The target is a bacterial S-adenosylmethionine decarboxylase proenzyme, with this sequence: MQTFGRHLLMEYQGCDREILDNPEQLEQLMRSAAEAAQATVVAAVFHSFTPCGTSGVLVLQESHLSIHTWPEVGYAAMDFYTCGECDPFAGHLVMCEGLRPEIHEIMDVDRGNIDRPHSLDITDHRIEGRRPRPFAAGGQR

The starting nanobody, numbered sequentially along its chain, is: EVQLVESGGGLVQAGGSLRLSCVASGITIDNDLMAWYRQPPGNERDWVATIGERVIIYADSVKGRFTVSRDNAKNTLYLQMNSLEPEDTATYYCWDIYNNIWGQGTLVTVSS

Co-folded model of the target and the binder:
Amino acid sequence: MQTFGRHLLMEYQGCDREILDNPEQLEQLMRSAAEAAQATVVAAVFHSFTPCGTSGVLVLQESHLSIHTWPEVGYAAMDFYTCGECDPFAGHLVMCEGLRPEIHEIMDVDRGNIDRPHSLDITDHRIEGRRPRPFAAGGQR
Amino acid sequence: EVQLVESGGGLVQAGGSLRLSCVASGITIDNDLMAWYRQPPGNERDWVATIGERVIIYADSVKGRFTVSRDNAKNTLYLQMNSLEPEDTATYYCWDIYNNIWGQGTLVTVSS
Repeated sequence: MQTFGRHLLMEYQGCDREILDNPEQLEQLMRSAAEAAQATVVAAVFHSFTPCGTSGVLVLQESHLSIHTWPEVGYAAMDFYTCGECDPFAGHLVMCEGLRPEIHEIMDVDRGNIDRPHSLDITDHRIEGRRPRPFAAGGQR
Repeated sequence: EVQLVESGGGLVQAGGSLRLSCVASGITIDNDLMAWYRQPPGNERDWVATIGERVIIYADSVKGRFTVSRDNAKNTLYLQMNSLEPEDTATYYCWDIYNNIWGQGTLVTVSS
């Protein structure tokens, strides 16, 4: 029984608002991200909010990939939890190509080290790209 | 007015090769995240390959046999398919993921 895994937290700012409010497009993009990470999708659930925004989860054999979007401010929050043989960072790269954020921030966490005093370990935390202006959410293309 | 048009499909013997093209009009696909999908007869649509500015990834079932590429000057996405197998029989679609535009599809039939 293997409990070791990686959990990538992803923040995407300055994204195009149309894609963040389109659950079909987001699902296909996230399925591509899962494939890049060598993860297998078992199920998908997406919900659209009024007046806008989407929340979605892909259930993976290796754990999950989730998203919540705020199209009016161009922001998407994601987390990608996988077993140790998957590479969630490859999924992050696909999300960057598809969402084209102006800035992204990631935190990479090793988890499930249950034989150690601390089962969580932050292994990377970085921010890249240009920071979008506050309250100037992703605009029209 | 905006569309993606696939071509290059047809009937081919197992072991053969085909090159599919996807020509964009009304938009520019420079560096967009693009994908090829296929839909076997009577089945769900399957992902084949994805290409972006810095990313190229393939489904395991086609890795080593298919190559995705693009020519930005011709506004065209390609799928080179080698060592074709009967299981590759499907309608192939290109998709501009960023702009959310699908092509109409081109049929590939691989006979044994």

All structures and outcomes here are computed, with each effect drawn from comparing predicted interfaces rather than from measurement.

The first variant changes the binder's Val55 to Ile in CDR2, and Ile97 to Leu and Tyr98 to His in CDR3. It ranks far higher than the start and becomes the parent sequence. Ile55 stays against the target's Glu97 but trades Leu93 for Val94. Leu97 keeps the backbone hydrogen bond to the target's Gln25 and the packing against Leu29, and adds Gly98. His98 gives up tyrosine's backbone bond to Gln25, still lies against the target's Arg100, and now hydrogen bonds to it and to the backbone of Glu97 and Gly98. This variant alone cannot divide the credit.

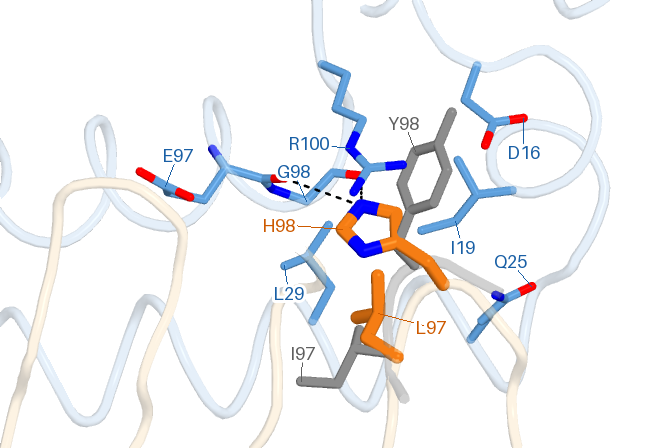
Tyr98 to His and Ile97 to Leu near the target's Gln25, Leu29, Glu97, Gly98 and Arg100, with old side chains gray, new ones orange and target residues blue. In every panel, a dashed line is a polar contact in that particular model; the text counts only contacts that most of the models share.

Arg54 to Trp, in CDR2, ranks about level with the parent sequence and is not kept. Both residues make a backbone hydrogen bond to the target's Glu97, and tryptophan also rests against Glu97, Arg131, Pro132 and Pro134. The extra contact brings no evident benefit, suggesting that the side chain here matters little.

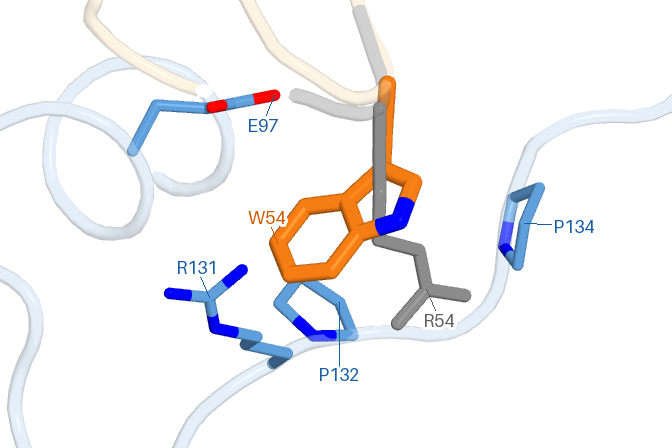
Arg54 to Trp, with the target's Glu97, Arg131, Pro132 and Pro134.

His98 to Arg leaves the ranking essentially unchanged, so histidine stays. Arginine retains a hydrogen bond to the target's Gly98 backbone, and gains a salt bridge with Asp16 and a backbone bond to Gln25. It also loses histidine's bonds to Glu97 and Arg100 and puts a positive charge near Arg100. These gains and costs may cancel.

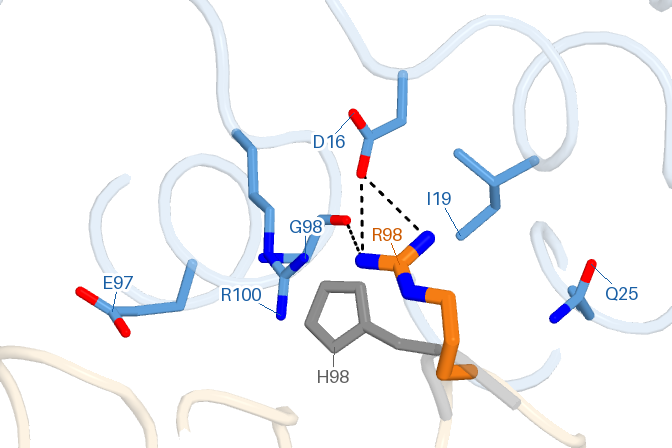
His98 to Arg, with the target's Asp16, Gln25, Gly98 and Arg100.

With Asn100 to Gly, in CDR3, the design ranks higher and becomes the parent sequence. Asparagine lay against the target's Gln25, which glycine only grazes. Elsewhere, the binder's framework Tyr37 settles against the target's Glu35, and the binder's Glu53 is no longer close to the like-charged Glu97. Removing a side chain may let the nanobody seat itself better.

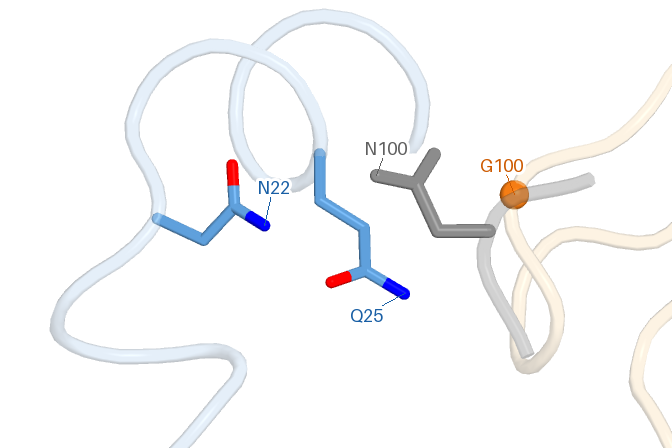
Asn100 to Gly, with the target's Asn22 and Gln25.

Asp30 to Ser and Asp32 to Phe in CDR1, together with Ile57 to Asn in CDR2, rank far lower. Position 30 loses a marginal contact, and phenylalanine cannot maintain Asp32's salt bridge with the target's Arg100. Asn57 still meets the target's Ala36, but brings a polar group to a nonpolar spot. The pose shifts, and the binder's Asn31 and His98 each lose a hydrogen bond. The lost salt bridge is a plausible contributor, though it is not isolated here.

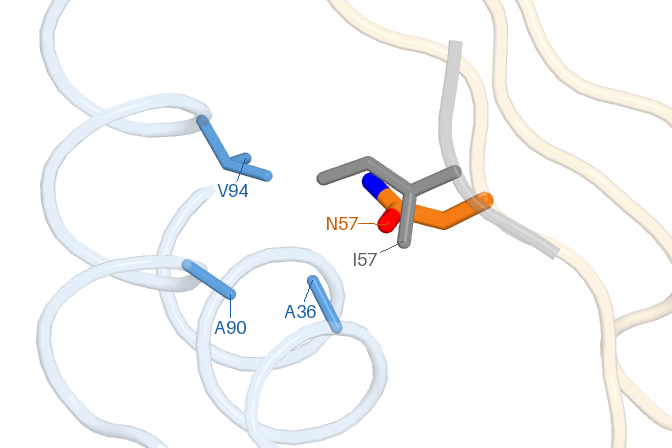
Ile57 to Asn, with the target's Ala36, Ala90 and Val94.

Combining Gly52 to Arg and Ile57 to Trp in CDR2 with His98 to Asp gives a variant expected to be a much weaker binder. The prediction finds no reliable placement, so new contacts cannot be read. In the parent sequence, Gly52 skims the target's Glu97, Ile57 touches Ala36, and His98 bonds to the end of a target helix. Added bulk in CDR2 or the loss of histidine's bonds could each be responsible.

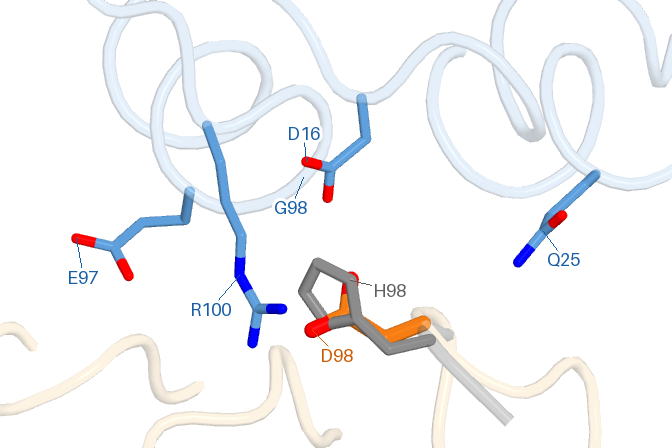
His98 to Asp, laid onto the parent's pose, with the target's Glu97, Gly98 and Arg100.

Asn31 to Ser and Asp32 to Glu in CDR1, plus Glu53 to Asp in CDR2, rank far below the parent sequence. Position 31 keeps its backbone bond to the target's Arg100, position 32 its salt bridge with that arginine, and position 53 its backbone bond to Glu97. The contacts do not explain the drop, and conservative substitutions are evidently not always harmless.

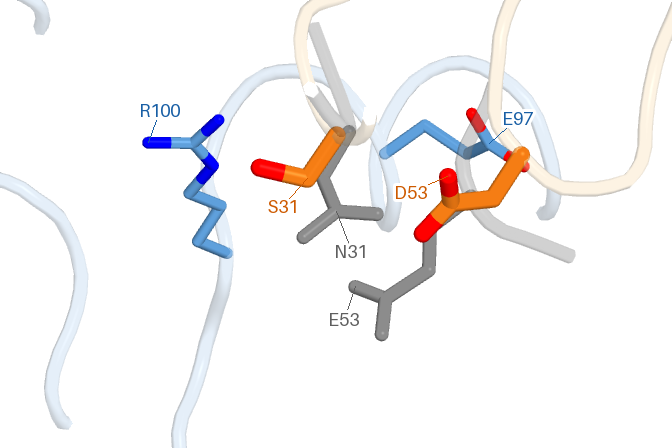
Glu53 to Asp and Asn31 to Ser, with the target's Glu97 and Arg100.

Asp32 to Ser, on its own, ranks lower. Short, neutral serine hardly reaches the target's Arg100, with which aspartate formed a salt bridge. The charge pair therefore appears useful, although the preceding variant shows that keeping it does not guarantee a good result.

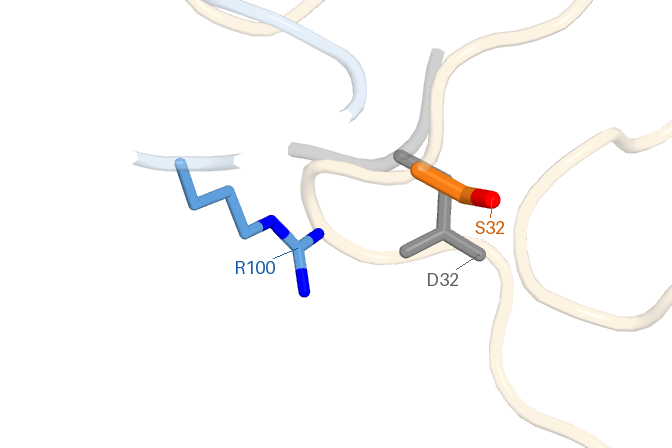
Asp32 to Ser, with the target's Arg100.

Changing Leu97 to Tyr is expected to give a much weaker binder. Tyrosine preserves leucine's contacts with the target's Gln25 and Leu29, extends to Gln28, and hydrogen bonds to Ser32. However, the binder's Tyr37 loses both its hydrogen bond and its packing with the target's Glu35, and Ile55 leaves Leu93. The larger ring may gain its local contacts by displacing the rest of the interface.

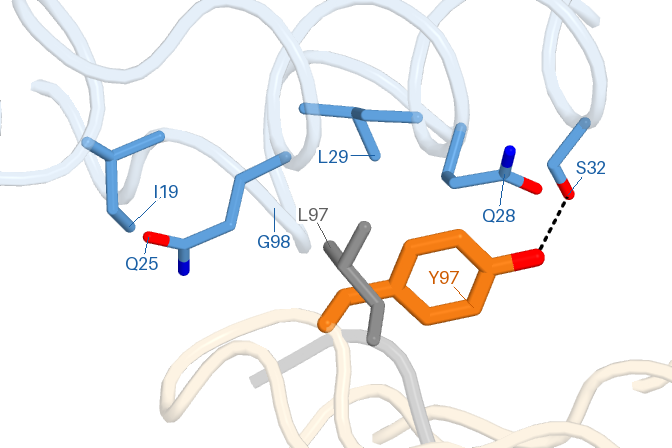
Leu97 to Tyr, with the target's Gln25, Gln28, Leu29 and Ser32.

Gly52 to Lys ranks far lower. Glycine sits just within reach of the target's Glu97, so a positive charge might look attractive, yet the variant has no dependable pose. As arginine here also accompanied a loss of the pose, there is probably too little room for a long side chain.

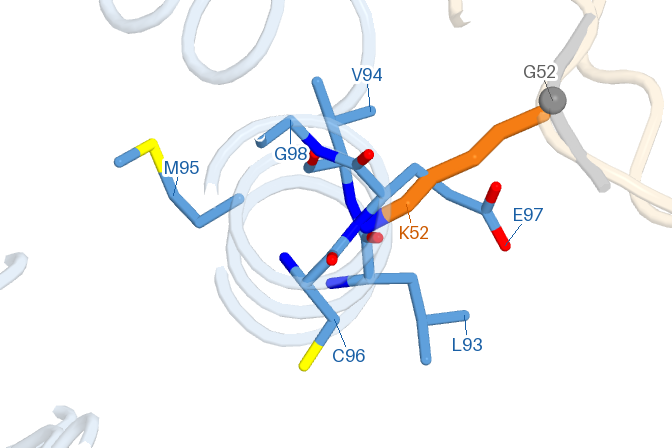
Gly52 to Lys, laid onto the parent's pose, with the target's Leu93 through Gly98.

His98 to Asn also ranks far lower. Histidine hydrogen bonds to the target's Arg100 and to the backbone of Glu97 and Gly98, whereas asparagine only brushes Gln25 and Arg100. Polarity alone seems insufficient. Histidine and arginine both reach the Gly98 backbone, and asparagine may be too short.

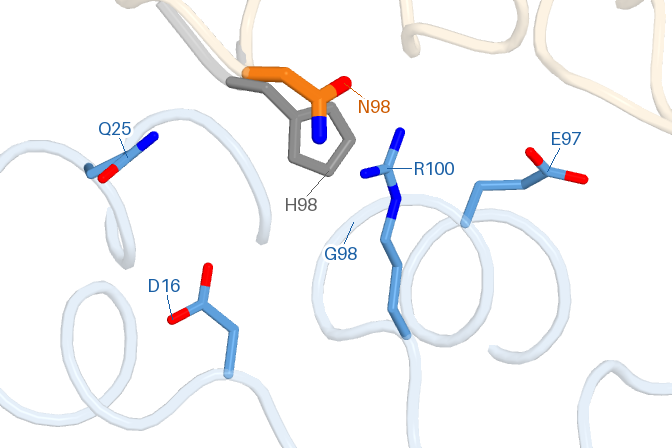
His98 to Asn, with the target's Gln25, Glu97, Gly98 and Arg100.

Returning Leu97 to Ile makes the design rank far lower, which suggests that leucine contributed to the first variant's gain. Both isomers form the backbone bond to the target's Gln25 and touch Leu29, but with isoleucine the binder's Tyr37 loses its hold on Glu35, as it did with tyrosine at 97. Isoleucine branches closer to the backbone, and that shape may alter how the whole binder sits.

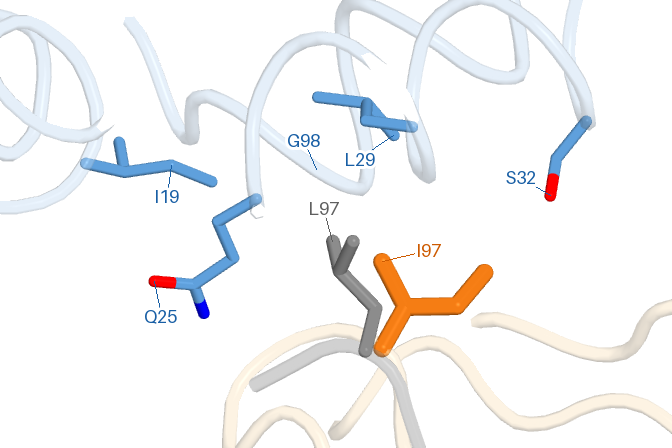
Leu97 to Ile, with the target's Ile19, Gln25, Leu29 and Gly98.

Ile57 to Tyr is expected to make a stronger binder, and this variant becomes the parent sequence. Isoleucine reached only the target's Ala36, while the ring spans Ala36, Ala90 and Val94. Covering this nonpolar helical surface probably outweighs the binder's Glu53 moving back near the like-charged Glu97.

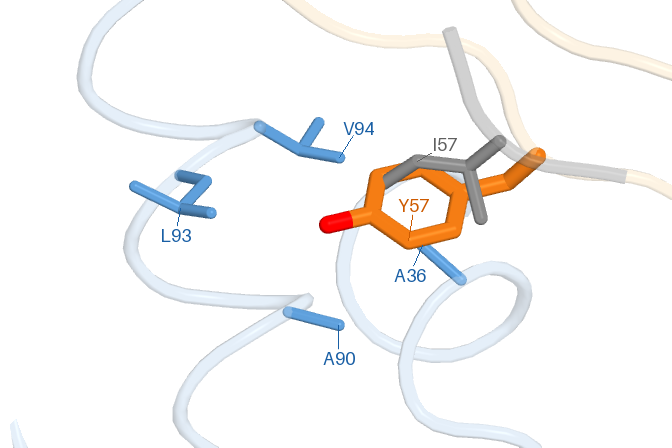
Ile57 to Tyr, with the target's Ala36, Ala90, Leu93 and Val94.

With Trp95 to Asp, in CDR3, the variant ranks far lower. Tryptophan's broad ring lies against the target's Gln28, which the small, charged aspartate scarcely contacts. The binder's Tyr37 switches its hydrogen bond from Glu35 to Gln28, and Leu97 leaves the target's Ile19. A few new contacts elsewhere apparently cannot replace the ring.

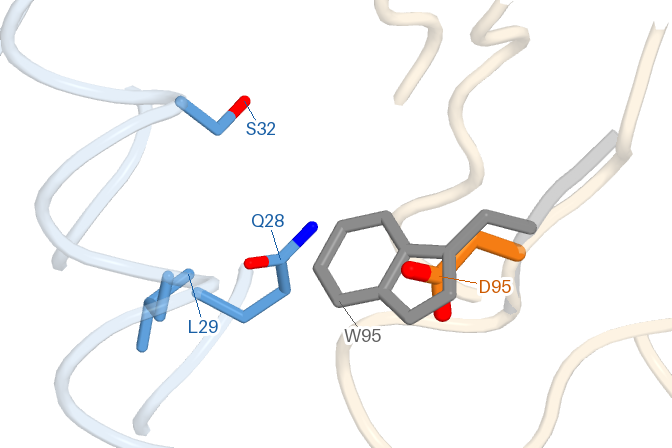
Trp95 to Asp, with the target's Gln28, Leu29 and Ser32.

Tyr57 to Phe ranks about the same, and tyrosine is retained. Phenylalanine covers the target's Ala36, Ala90 and Val94 and adds Leu93, while the binder's Leu97 loses Ile19. The benefit at 57 thus seems to come from the ring, with the hydroxyl dispensable.

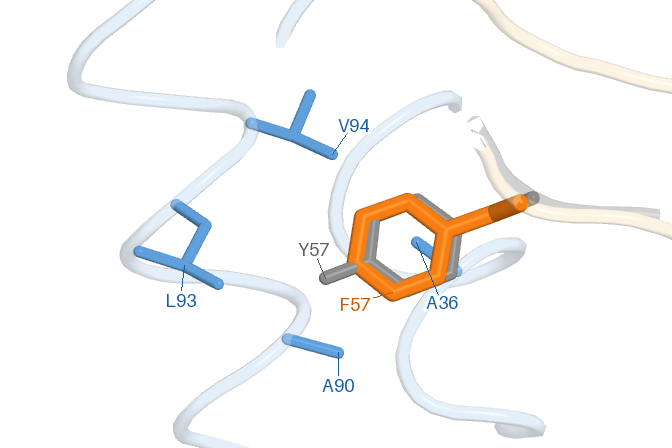
Tyr57 to Phe, with the target's Ala36, Ala90, Leu93 and Val94.

Three CDR2 substitutions, Glu53 to Asn, Arg54 to Tyr and Ile55 to Trp, together rank far lower. Positions 53 and 54 both lose their backbone hydrogen bonds to the target's Glu97, and Trp55 keeps Val94 and Glu97 but loses Leu93. Removing Glu53's unfavorable charge does not rescue the variant. Bulk at 55 might push the loop away, but no single substitution can be blamed.

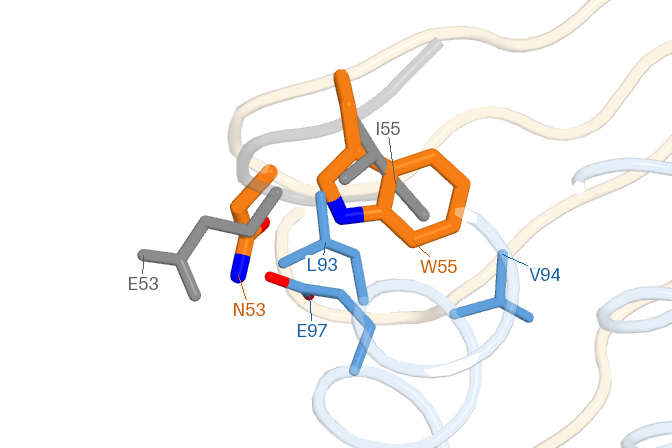
Ile55 to Trp and Glu53 to Asn, with the target's Leu93, Val94 and Glu97.

His98 to Phe is expected to be a weaker binder than the parent sequence. Phenylalanine still lies against the target's Arg100 and makes a backbone bond to Gln25, but its ring cannot form histidine's hydrogen bonds. The binder's Asp32 also loses its salt bridge with Arg100, so histidine may help position that arginine.

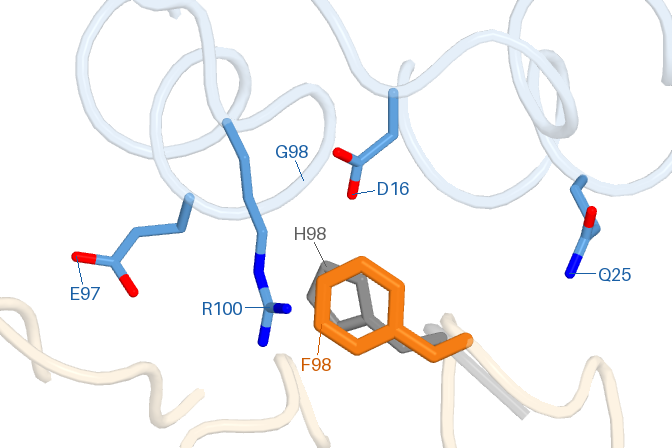
His98 to Phe, with the target's Gln25, Glu97, Gly98 and Arg100.

Gly52 to Ala, Tyr57 to Phe and His98 to Leu rank lower in combination. Ala52 fits against the target's Glu97 with a pose preserved, and Phe57 again adds Leu93. Leu98 makes only a backbone bond to Gln25, and the Asp32 salt bridge disappears again. Since Phe57 alone was neutral and nonpolar Phe98 ranked lower, Leu98 is a likely cause, though Ala52 may contribute.

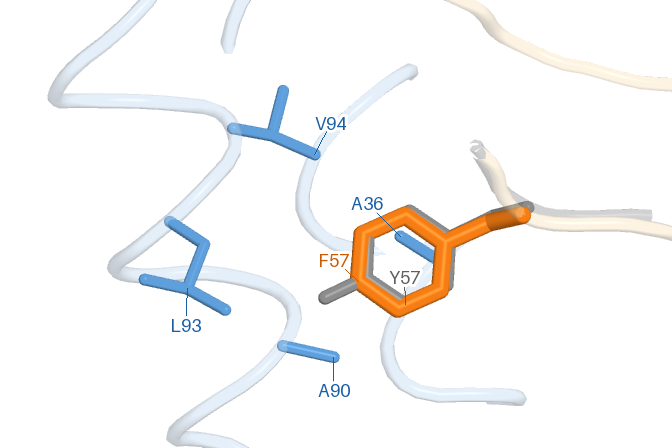
Tyr57 to Phe, with the target's Ala36, Ala90, Leu93 and Val94.

The best design carries Val55 to Ile, Ile57 to Tyr, Ile97 to Leu, Tyr98 to His and Asn100 to Gly. It ranks far higher than the start and has a confidently predicted interface. Its sequence is: EVQLVESGGGLVQAGGSLRLSCVASGITIDNDLMAWYRQPPGNERDWVATIGERIIYYADSVKGRFTVSRDNAKNTLYLQMNSLEPEDTATYYCWDLHNGIWGQGTLVTVSS

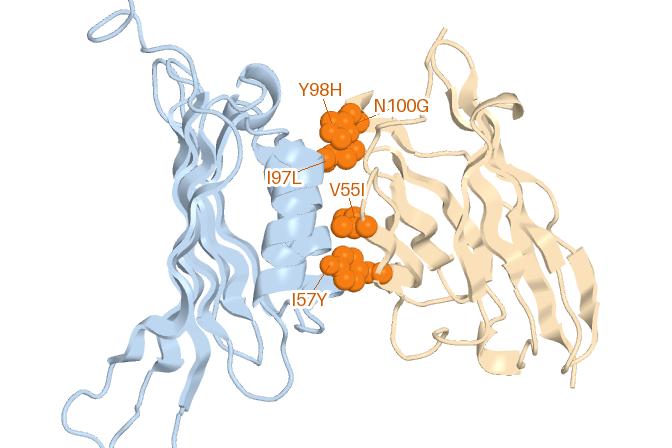
The final complex, with the target pale blue, the binder pale orange and side chains that differ from the start as orange spheres.

Against this target, the predictions favor a binder that covers the nonpolar helical surface and hydrogen bonds along its edge. In CDR3, they favor Trp95 against the target's Gln28, leucine at 97 against Ile19 and Leu29, and glycine at 100. Position 98 does best with histidine or arginine, which reach the target's Gly98 backbone. In CDR2, they favor tyrosine or phenylalanine at 57 over the target's Ala36, Ala90 and Val94, with Ile55 alongside and backbone bonds from 53 and 54 to Glu97. The binder's Asp32 pairs with the target's Arg100, and framework Tyr37 with Glu35.

The predictions disfavor long side chains at binder position 52, isoleucine or tyrosine at 97, short or nonpolar residues at 98, and removal of the ring at 95 or the charge at 32. Extra local contacts are a poor bargain when the rest of the interface loosens to make room for them.